# Designing a minibinder for a fungal diphosphoinositol-polyphosphate diphosphatase

The target is diphosphoinositol-polyphosphate diphosphatase from Fungi incertae sedis.

Target sequence: MDARGDIMPQAHPPNPSIVPPLNFAMVAPGIYRSGHPNKKNFPFLQKLKLRSILYLCPEDYPSENTEFLTVNDIHLFHVRIAGNKEPFSEIDQNDIAQALVHLLDVRNHPILVHCNKGRHRIGCLVGCLRKLQNWSMTSIFDEYRRFAGTKGRIADQEFIEVFDWNVPYDLKHAPKWL

Starting binder: MERRVLRIRDVVVVIDPLPPSEDPPQYNVRLYDDSGGSPEEPSYASVEFYVPNLEAALALLERLVD

Computed backbone of the complex, before any changes:
């Protein structure tokens, strides 16, 4: 059995007790990303001890998810982003900057940011975060593509590359790893 | 790249570094909660995700298996 792949992960083990939402990952200490959580993911989310959720889709937050937040005293931030349309970047840099302000306030942590599939809007947001952290564009695009897979959009990568908006986060409550 | 295998209660955790980049390394984390599994031969991954920091990953793992 080789250490790299002898044990193949099963996508759907029988009766899993904890199931993460699609494309779940830790972005940084205190910050998680994913696609849209549903009822089967709620036990997993409870383990994260979330203080808040940042929702990026233009649609209203669904009632089932809102009920989960209410029961668990989780605060909702909603920044409505329509997403880029290929081949053009149409995301407003100011909306990304406002979303980043929420992510970069440790009083909101642990925070989960999510969109529908955890690929495009989240990818733009996290890519812009990595620019604030001074990551190389190579590393930023590698991370973007890791989550977007074959659904990667040139418009998203161009948005990240040209992002230069001032992000007015509160230095007093900014993460120490920034 | 050095894979790490550790055990937290009944859960086997496999942590693989991702290929090198110019910036902080990232890690793939797999959890195996098969009662028959071992650190060397886990049967199935029940949970898989990426983390940017090993210390933060270990703290999260303690919550997930608690």
């Amino acid at each position: 059995m080789d250490a790299r792949g002898d044990i193949m992960p099963q996508a759907h083990p029988p009766n899993p007790s904890i199931v993460p939402p699609l494309n779940f990952a830790m972005v940084a200490p205190g910050i998680y990303r994913s696609g849209h959580p549903n009822k089967k993911n709620f036990p997993f989310l409870q383990k994260l001890k979330l203080r808040s959720i940042l929702y990026l889709c233009p649609e209203d937050y669904p009632s089932e998810n809102t009920e989960f937040l209410t029961v668990n005293d989780i605060h909702l931030f909603h920044v409505r982003i329509a997403g880029n349309k290929e081949p053009f970047s149409e995301i407003d840099q100011n909306d990304i900057a406002q979303a980043l302000v929420h992510l970069l306030d440790v009083r909101n942590h642990p925070i989960l940011v999510h969109c529908n599939k955890g690929r495009h809007r989240i990818g733009c947001l996290v890519g812009c975060l990595r620019k604030l952290q001074n990551w190389s564009m190579t590393s930023i695009f590698d991370e973007y593509r890791r989550f977007a897979g074959t659904k990667g959009r040139i418009a998203d990568q161009e948005f990240i590359e040209v992002f230069d908006w001032n992000v007015p986060y509160d230095l007093k409550h900014a993460p120490k790893w920034l | 790249m050095e894979r790490r295998v550790l055990r937290i209660r009944d859960v086997v955790v496999v942590i693989d570094p991702l290929p090198p980049s110019e910036d902080p390394p990232q890690y793939n984390v797999r959890l195996y909660d098969d009662s028959g599994g071992s650190p060397e031969e886990p049967s199935y991954a029940s949970v898989e995700f990426y983390v940017p920091n090993l210390e933060a990953a270990l703290a999260l793992l303690e919550r997930l298996v608690d």

Every structure and every effect on binding described here is computed, and none is measured.

## The binder's helix and fourth strand

What does p.Tyr32Phe/p.Ala56Gly do to the starting binder? This mutant is expected to be a weaker binder. Binder position 32 makes no steady contact either way, but helical Ala56 rests on target Met26, which glycine hardly reaches. The pose shifts, perhaps because glycine removes a nonpolar contact and loosens the helix.

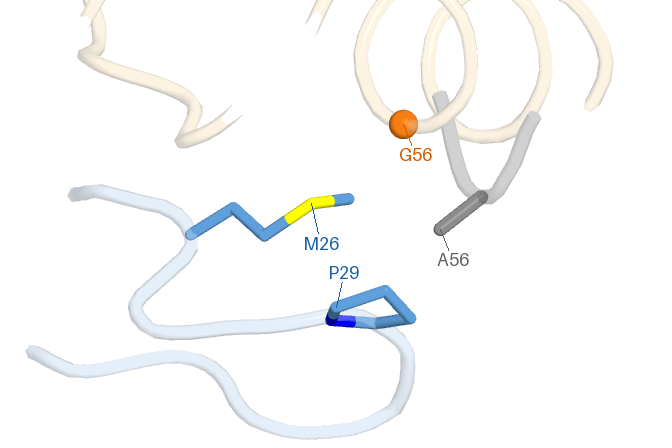
The p.Ala56Gly swap near target Met26 and Pro29, with the old side chain gray, the new one orange and target residues blue. Only one of the repeated predictions is pictured each time, with dashes for its possible hydrogen bonds; the description keeps to bonds found in a majority of the models.

How does p.Ser21Glu/p.Val51Ala compare? It is expected to be a stronger binder and becomes the current lead. The binder's loop loses Ser21's hydrogen bond to target Ser139, while Ala51, in the strand, still sits against target Met26. The pose moves and binder Leu60 gains target Phe24. A smaller residue at 51 may allow closer seating, though neither swap is tested alone.

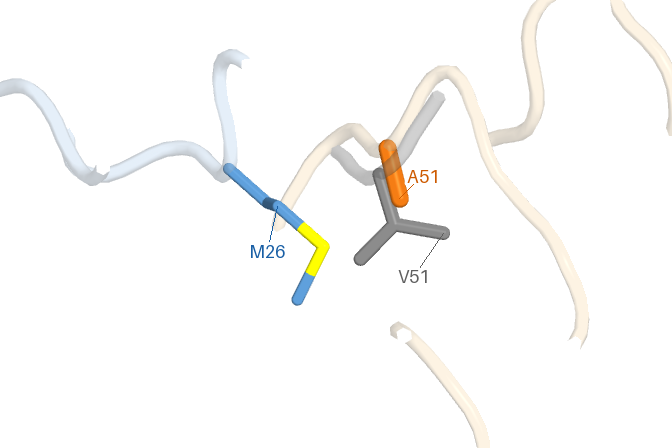
The p.Val51Ala swap beside target Met26.

What follows from p.Val47Ser/p.Leu64Met? A far weaker binder is expected, and no reliable pose emerges. In the current lead, strand residue Val47 lies against target Ile18 and helix residue Leu64 against target Phe44. Polar serine and flexible methionine may serve these nonpolar contacts poorly.

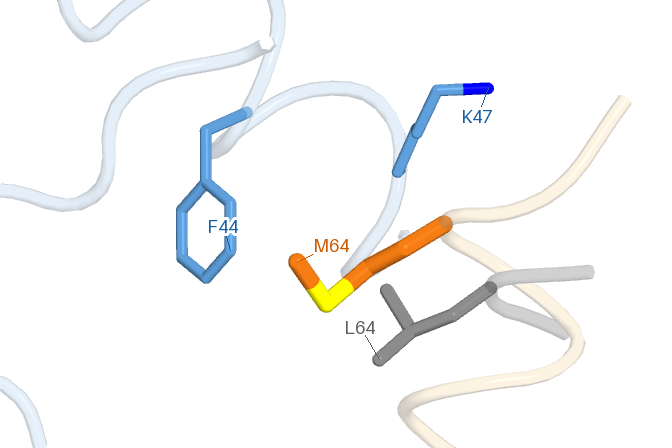
The p.Leu64Met swap near target Phe44 and Lys47.

And p.Phe49Met/p.Pro52Leu/p.Leu64Phe? This mutant is also expected to be a far weaker binder and cannot be placed with confidence. It alters binder Phe49 on target Phe24, Pro52 on target Met26 and Val27, and Leu64 on target Phe44. All the replacements are hydrophobic, so shape probably matters too.

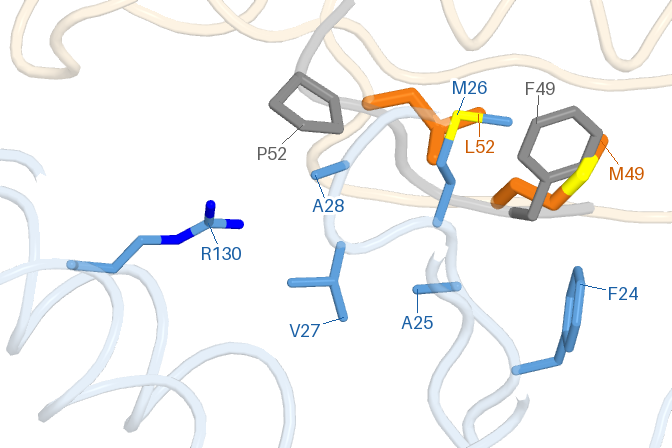
The p.Pro52Leu and p.Phe49Met swaps, laid onto the earlier design's pose, near target Phe24, Met26, Val27 and Ala28.

## The loop near target Trp135 and the patch around target Met26

Where does p.Pro20Gln/p.Asp33Pro/p.Val47Leu land? It is expected to be a stronger binder and takes over as the current lead. Binder Gln20 packs against target Trp135, where proline had no steady partner, while position 33 lets go of target Pro14. As the pose shifts, binder residue 47 trades target Ile18 for Pro20 and Phe44. Leucine's longer reach plausibly suits that nonpolar patch, but the credit cannot be divided.

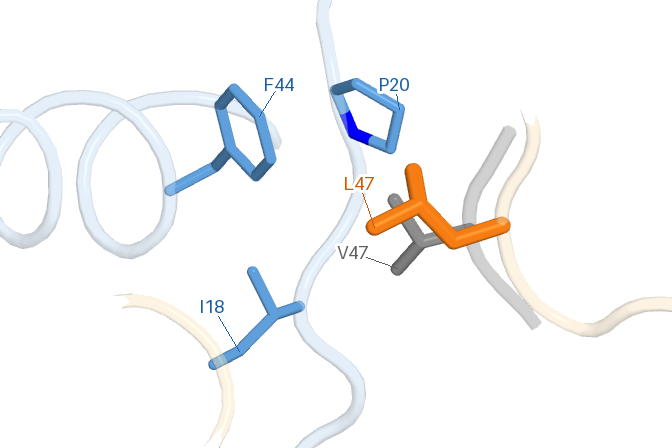
The p.Val47Leu swap among target Ile18, Pro20 and Phe44.

What about two lysines in the loop, p.Gln20Lys/p.Asp23Lys? The result is expected to be a far weaker binder. Binder position 20 loses target Trp135. Binder Asp23 had hydrogen-bonded to target Ser136 and Ser139, whereas Lys23 offers only a backbone bond to target Trp135. The pose shifts, suggesting that long, positive side chains fit poorly here.

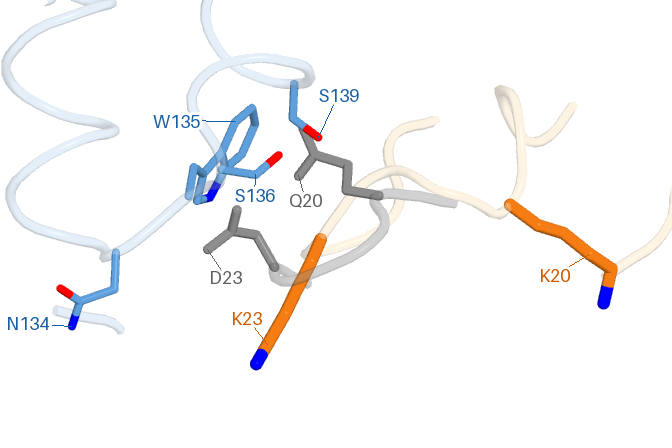
The p.Asp23Lys and p.Gln20Lys swaps near target Trp135, Ser136 and Ser139.

How does p.Ala51Ile/p.Ala56Gln/p.Ala57Pro fare? Here the expectation is a far weaker binder. Binder Ile51 keeps target Met26, but Gln56 leaves it for target Pro29, and Pro57 has no steady contact. Despite new hydrogen bonds elsewhere, the shifted pose separates binder Leu60 from target Phe24. Crowding, or a proline distorting the helix, could be responsible.

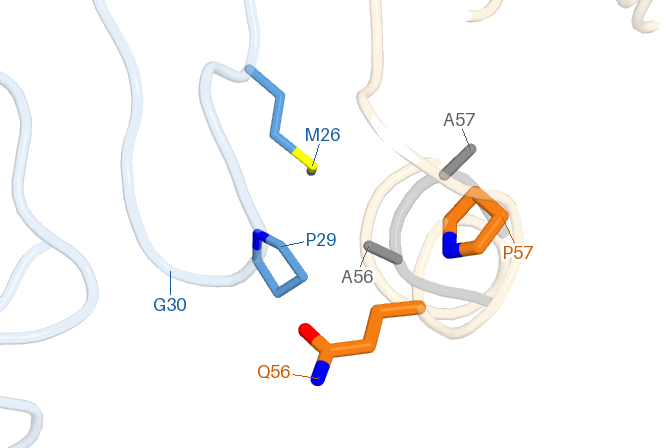
The p.Ala56Gln and p.Ala57Pro swaps near target Met26, Pro29 and Gly30.

What comes of p.Ser46Ile/p.Asp66Ser? The mutant is expected to bind about as well as the current lead, which stays. Binder Ile46, in the strand, only grazes target His12 and Ile18. Terminal Ser66 keeps the bond to target Lys47, which uses the binder's backbone and so needs no particular side chain.

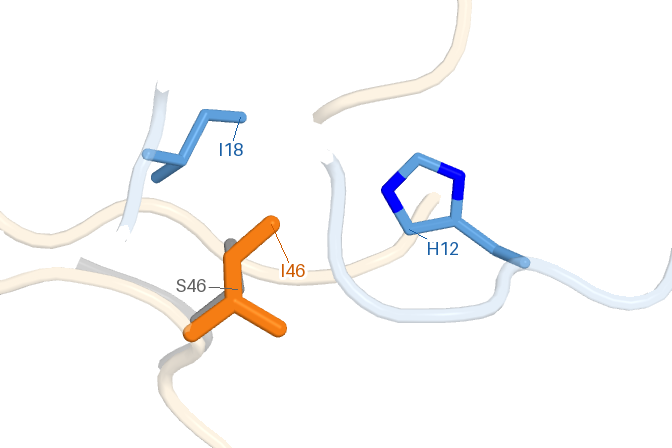
The p.Ser46Ile swap near target His12 and Ile18.

What happens with p.Glu22Gly/p.Asp23Ala/p.Ser38Asn/p.Tyr44Asn? This one is expected to be a stronger binder and becomes the current lead. Binder Ala23 gives up aspartate's hydrogen bonds but stays against target Trp135. Binder Gly22 now bonds backbone to backbone with target Ser136, and the backbone of binder Glu21 bonds to target Ser136 and Ser139. Positions 38 and 44 make no steady contact before or after. Small side chains may let the loop's backbone approach, so the aspartate appears replaceable, although no swap is isolated.

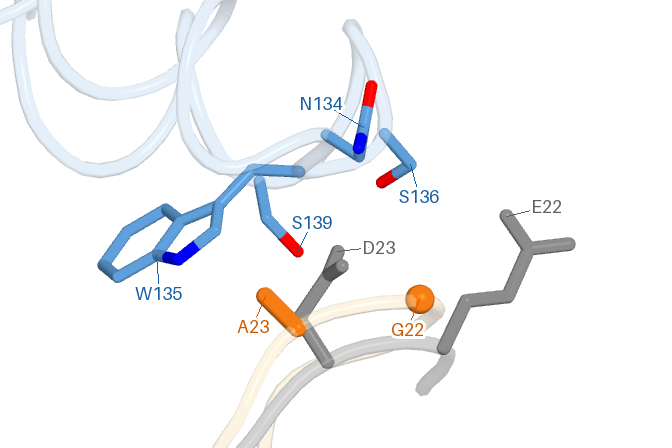
The p.Asp23Ala and p.Glu22Gly swaps beside target Trp135, Ser136 and Ser139.

## The edge near target Pro13 and Pro29

What is the effect of p.Ser35Asp/p.Ser46Ile/p.Ala56Leu? Expected binding is about the same, and the current lead stays. Binder Asp35 brushes the target's N-terminus, and Ile46 loses serine's contact with target Pro13. Binder Leu56 keeps target Met26 and adds Pro29, but binder Pro52 loses that proline and Leu47 loses target Phe44. Gains and losses may cancel.

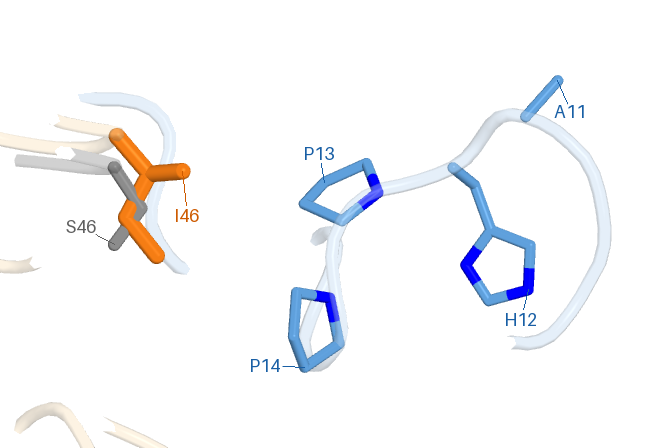
The p.Ser46Ile swap near target His12, Pro13 and Pro14.

What of the related p.Asp34Ala/p.Ser46Ile/p.Ala56Leu? It is expected to be a comparable binder and is not kept. The binder's loop position 34 has no steady partner either way, and Ile46 just skims target Ile18. Binder Leu56 again reaches target Pro29, with the same losses at Pro52 and Leu47.

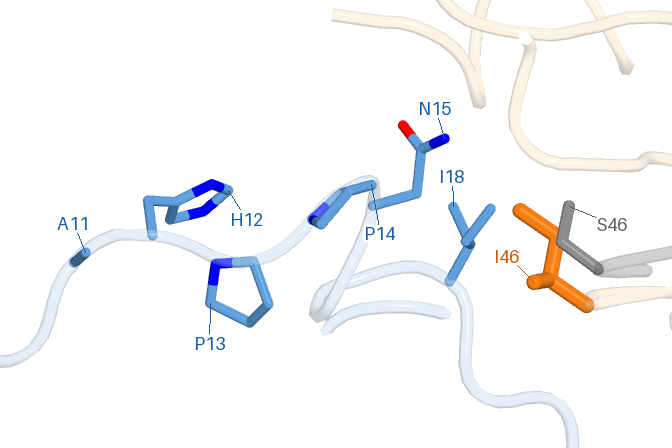
The p.Ser46Ile swap near target His12, Pro13 and Ile18.

## Strand and loop contacts from target Phe24 to Ser139

How does p.Ala23Tyr/p.Phe49Leu/p.Pro52Leu/p.Arg63Gln turn out? It is expected to be a far weaker binder. Binder Tyr23 bonds to the target backbone from Asn134 to Ser136, but Glu21 and Gly22 lose their bonds to target Ser136. Binder Leu49 keeps target Phe24 without Met26, and Leu52 leaves target Met26, Ala28 and Pro29 for Arg130 and Trp135. Binder Gln63 bonds to the backbone of target Lys47. The new contacts apparently fail to repay the lost ones.

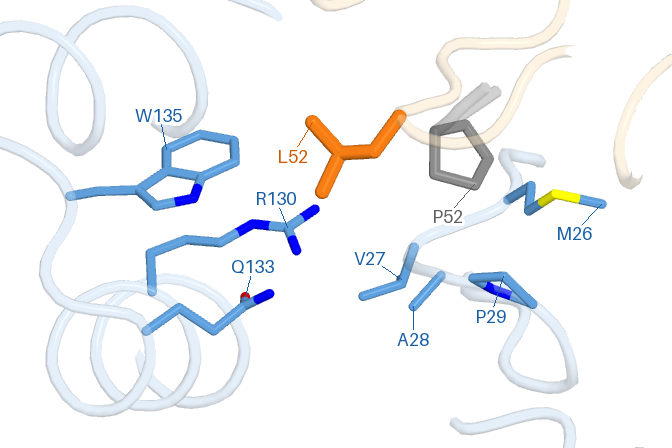
The p.Pro52Leu swap among target Met26, Ala28, Pro29, Arg130 and Trp135.

What do the charges of p.Gln20Asp/p.Ser46Lys/p.Asp66Glu bring? A far weaker binder is expected. Binder Asp20 bonds to target Ser139, but loses Trp135 and sits near target Asp142, where like charges probably repel. Binder Lys46 loses target Pro13, Glu66 scarcely meets target Lys47, and Glu21's backbone bonds disappear.

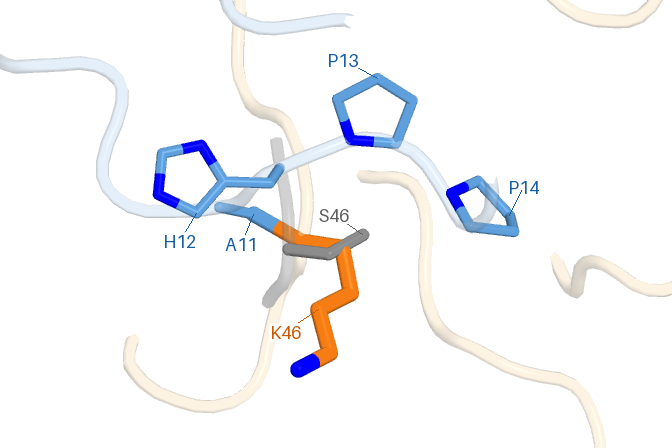
The p.Ser46Lys swap near target His12, Pro13 and Pro14.

How about p.Phe49Leu/p.Asn53Ala? This mutant is expected to be a weaker binder. Binder Phe49 spans target Phe24 and Met26, while leucine only grazes Phe24. Loop position 53 loses a faint contact with target Pro29, and binder Leu47 and Leu60 lose target Phe44 and Phe24, respectively. The broad aromatic ring probably fills this site better.

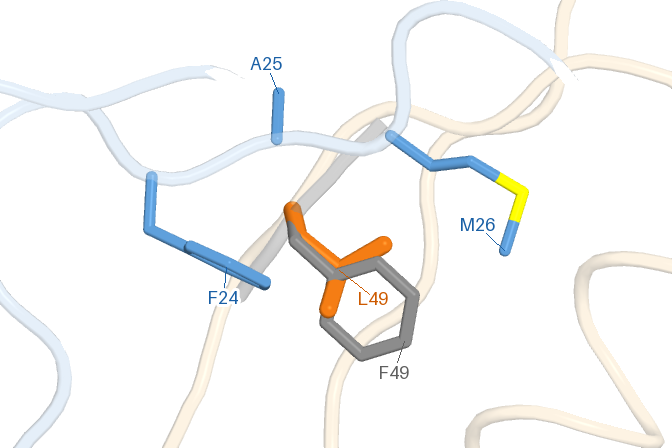
The p.Phe49Leu swap beside target Phe24, Ala25 and Met26.

What changes with p.Tyr50Phe/p.Leu60Ala? Expect a weaker binder. Binder Phe50 preserves tyrosine's backbone bond to target Met26 and its packing on target Arg146. Binder Ala60 retains target Met26 but falls short of Phe24, and the pose shifts. The shortened helix side chain is the likelier cause, though the missing hydroxyl may contribute.

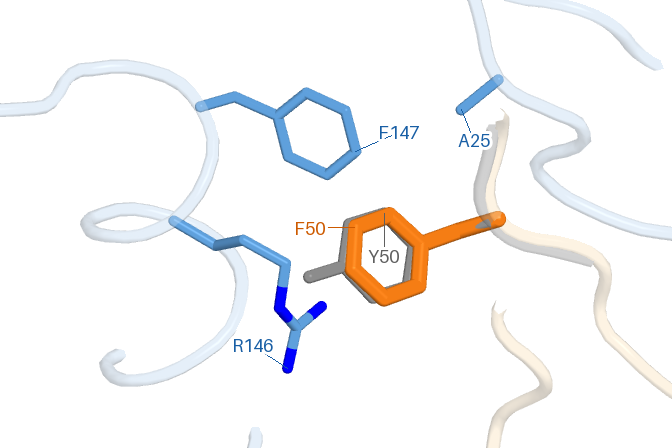
The p.Tyr50Phe swap near target Ala25, Arg146 and Phe147.

## The binder's helix and outlying positions

Where does p.Leu18Ile/p.Asn28Val/p.Ser46Ile/p.Ala56Leu stand? It is expected to bind much like the current lead, which remains. In the binder's strands, position 18 still only brushes target Arg146, position 28 has no steady partner, and Ile46 loses target Pro13. Binder Leu56 once more gains target Pro29 as Pro52 loses it, suggesting an even trade.

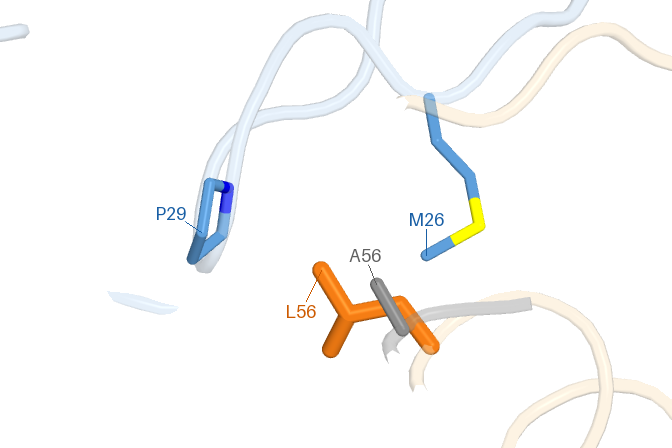
The p.Ala56Leu swap beside target Met26 and Pro29.

What does p.Ser35Asp/p.Leu54Pro/p.Glu62Asp do? Expected binding is essentially unchanged, and the swaps are not carried forward. None of these binder positions, one in a loop and two in the helix, steadily touches the target before or after. That may explain why even proline is tolerated.

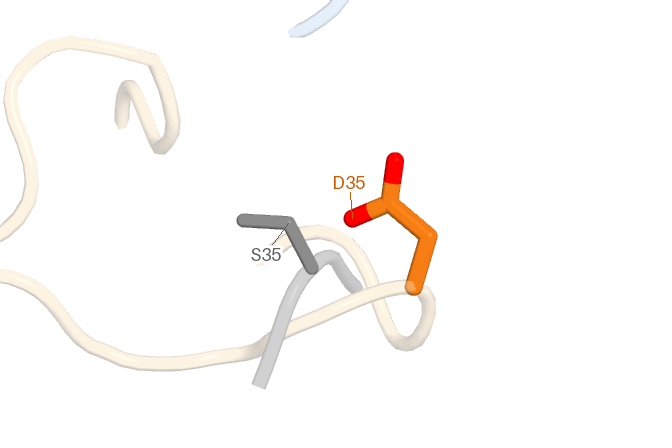
The p.Ser35Asp swap, with no target residue close enough to be drawn.

What results from p.Ser46Phe/p.Ala56Met/p.Ala57Asp/p.Leu60Asp? The mutant is expected to be a far weaker binder. Binder Phe46 contacts target Pro14 instead of Pro13, while Met56 and Asp57 lose touch with target Met26. Binder Asp60 exchanges packing on target Phe24 and Met26 for a hydrogen bond to target Tyr32. Placing charge against this nonpolar patch is probably costly.

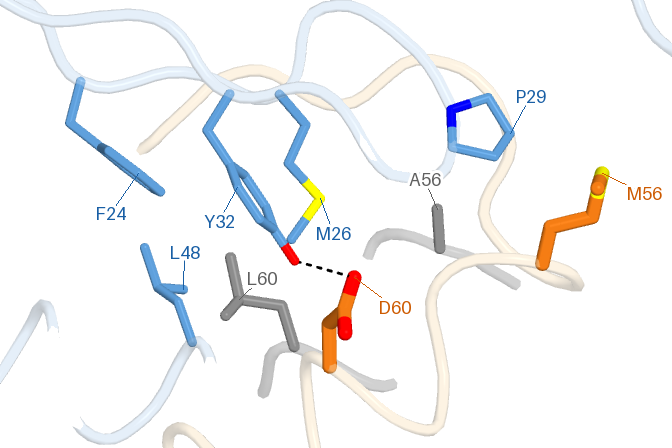
The p.Leu60Asp and p.Ala56Met swaps near target Phe24, Met26, Pro29 and Tyr32.

## The whole interface

The best design overall carries p.Ser21Glu/p.Val51Ala, then p.Pro20Gln/p.Asp33Pro/p.Val47Leu, then p.Glu22Gly/p.Asp23Ala/p.Ser38Asn/p.Tyr44Asn. It is expected to be a far stronger binder than the start, and its interface is predicted with confidence.

Final binder: MERRVLRIRDVVVVIDPLPQEGAPPQYNVRLYPDSGGNPEEPSNASLEFYAPNLEAALALLERLVD

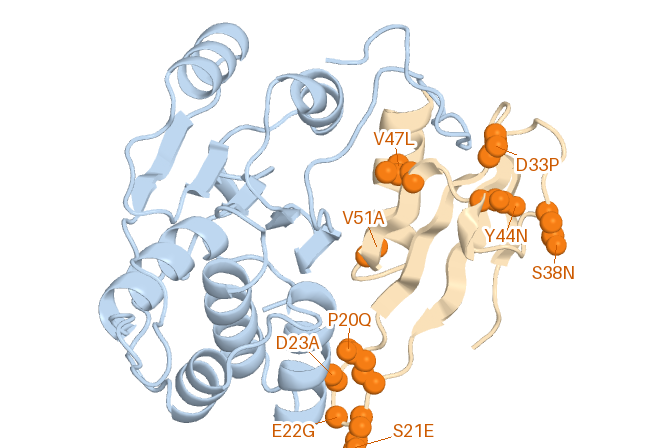
The final complex, with the target pale blue, the binder pale orange and side chains that differ from the start as orange spheres.

What does this target want from a binder? The predictions favor nonpolar cover for target Phe24 and Met26, supplied by an aromatic binder Phe49, a small Ala51, Pro52 and Leu60, with alanine or leucine at 56. Binder Tyr50 pairs its backbone with target Met26. Binder Leu47 and Leu64 cover target Phe44, and the backbone of binder residue 66 bonds to target Lys47.

Around target Trp135, Ser136 and Ser139, they favor a neutral Gln20 and small residues at binder positions 22 and 23, with the loop's backbone making the hydrogen bonds.

They disfavor lysines at binder positions 20 and 23, an acid near target Asp142, serine at 47, proline at 57, a small or charged residue at 60, and replacing Phe49, Pro52 or Leu64. Because the swaps always come in groups, each of these preferences is an inference.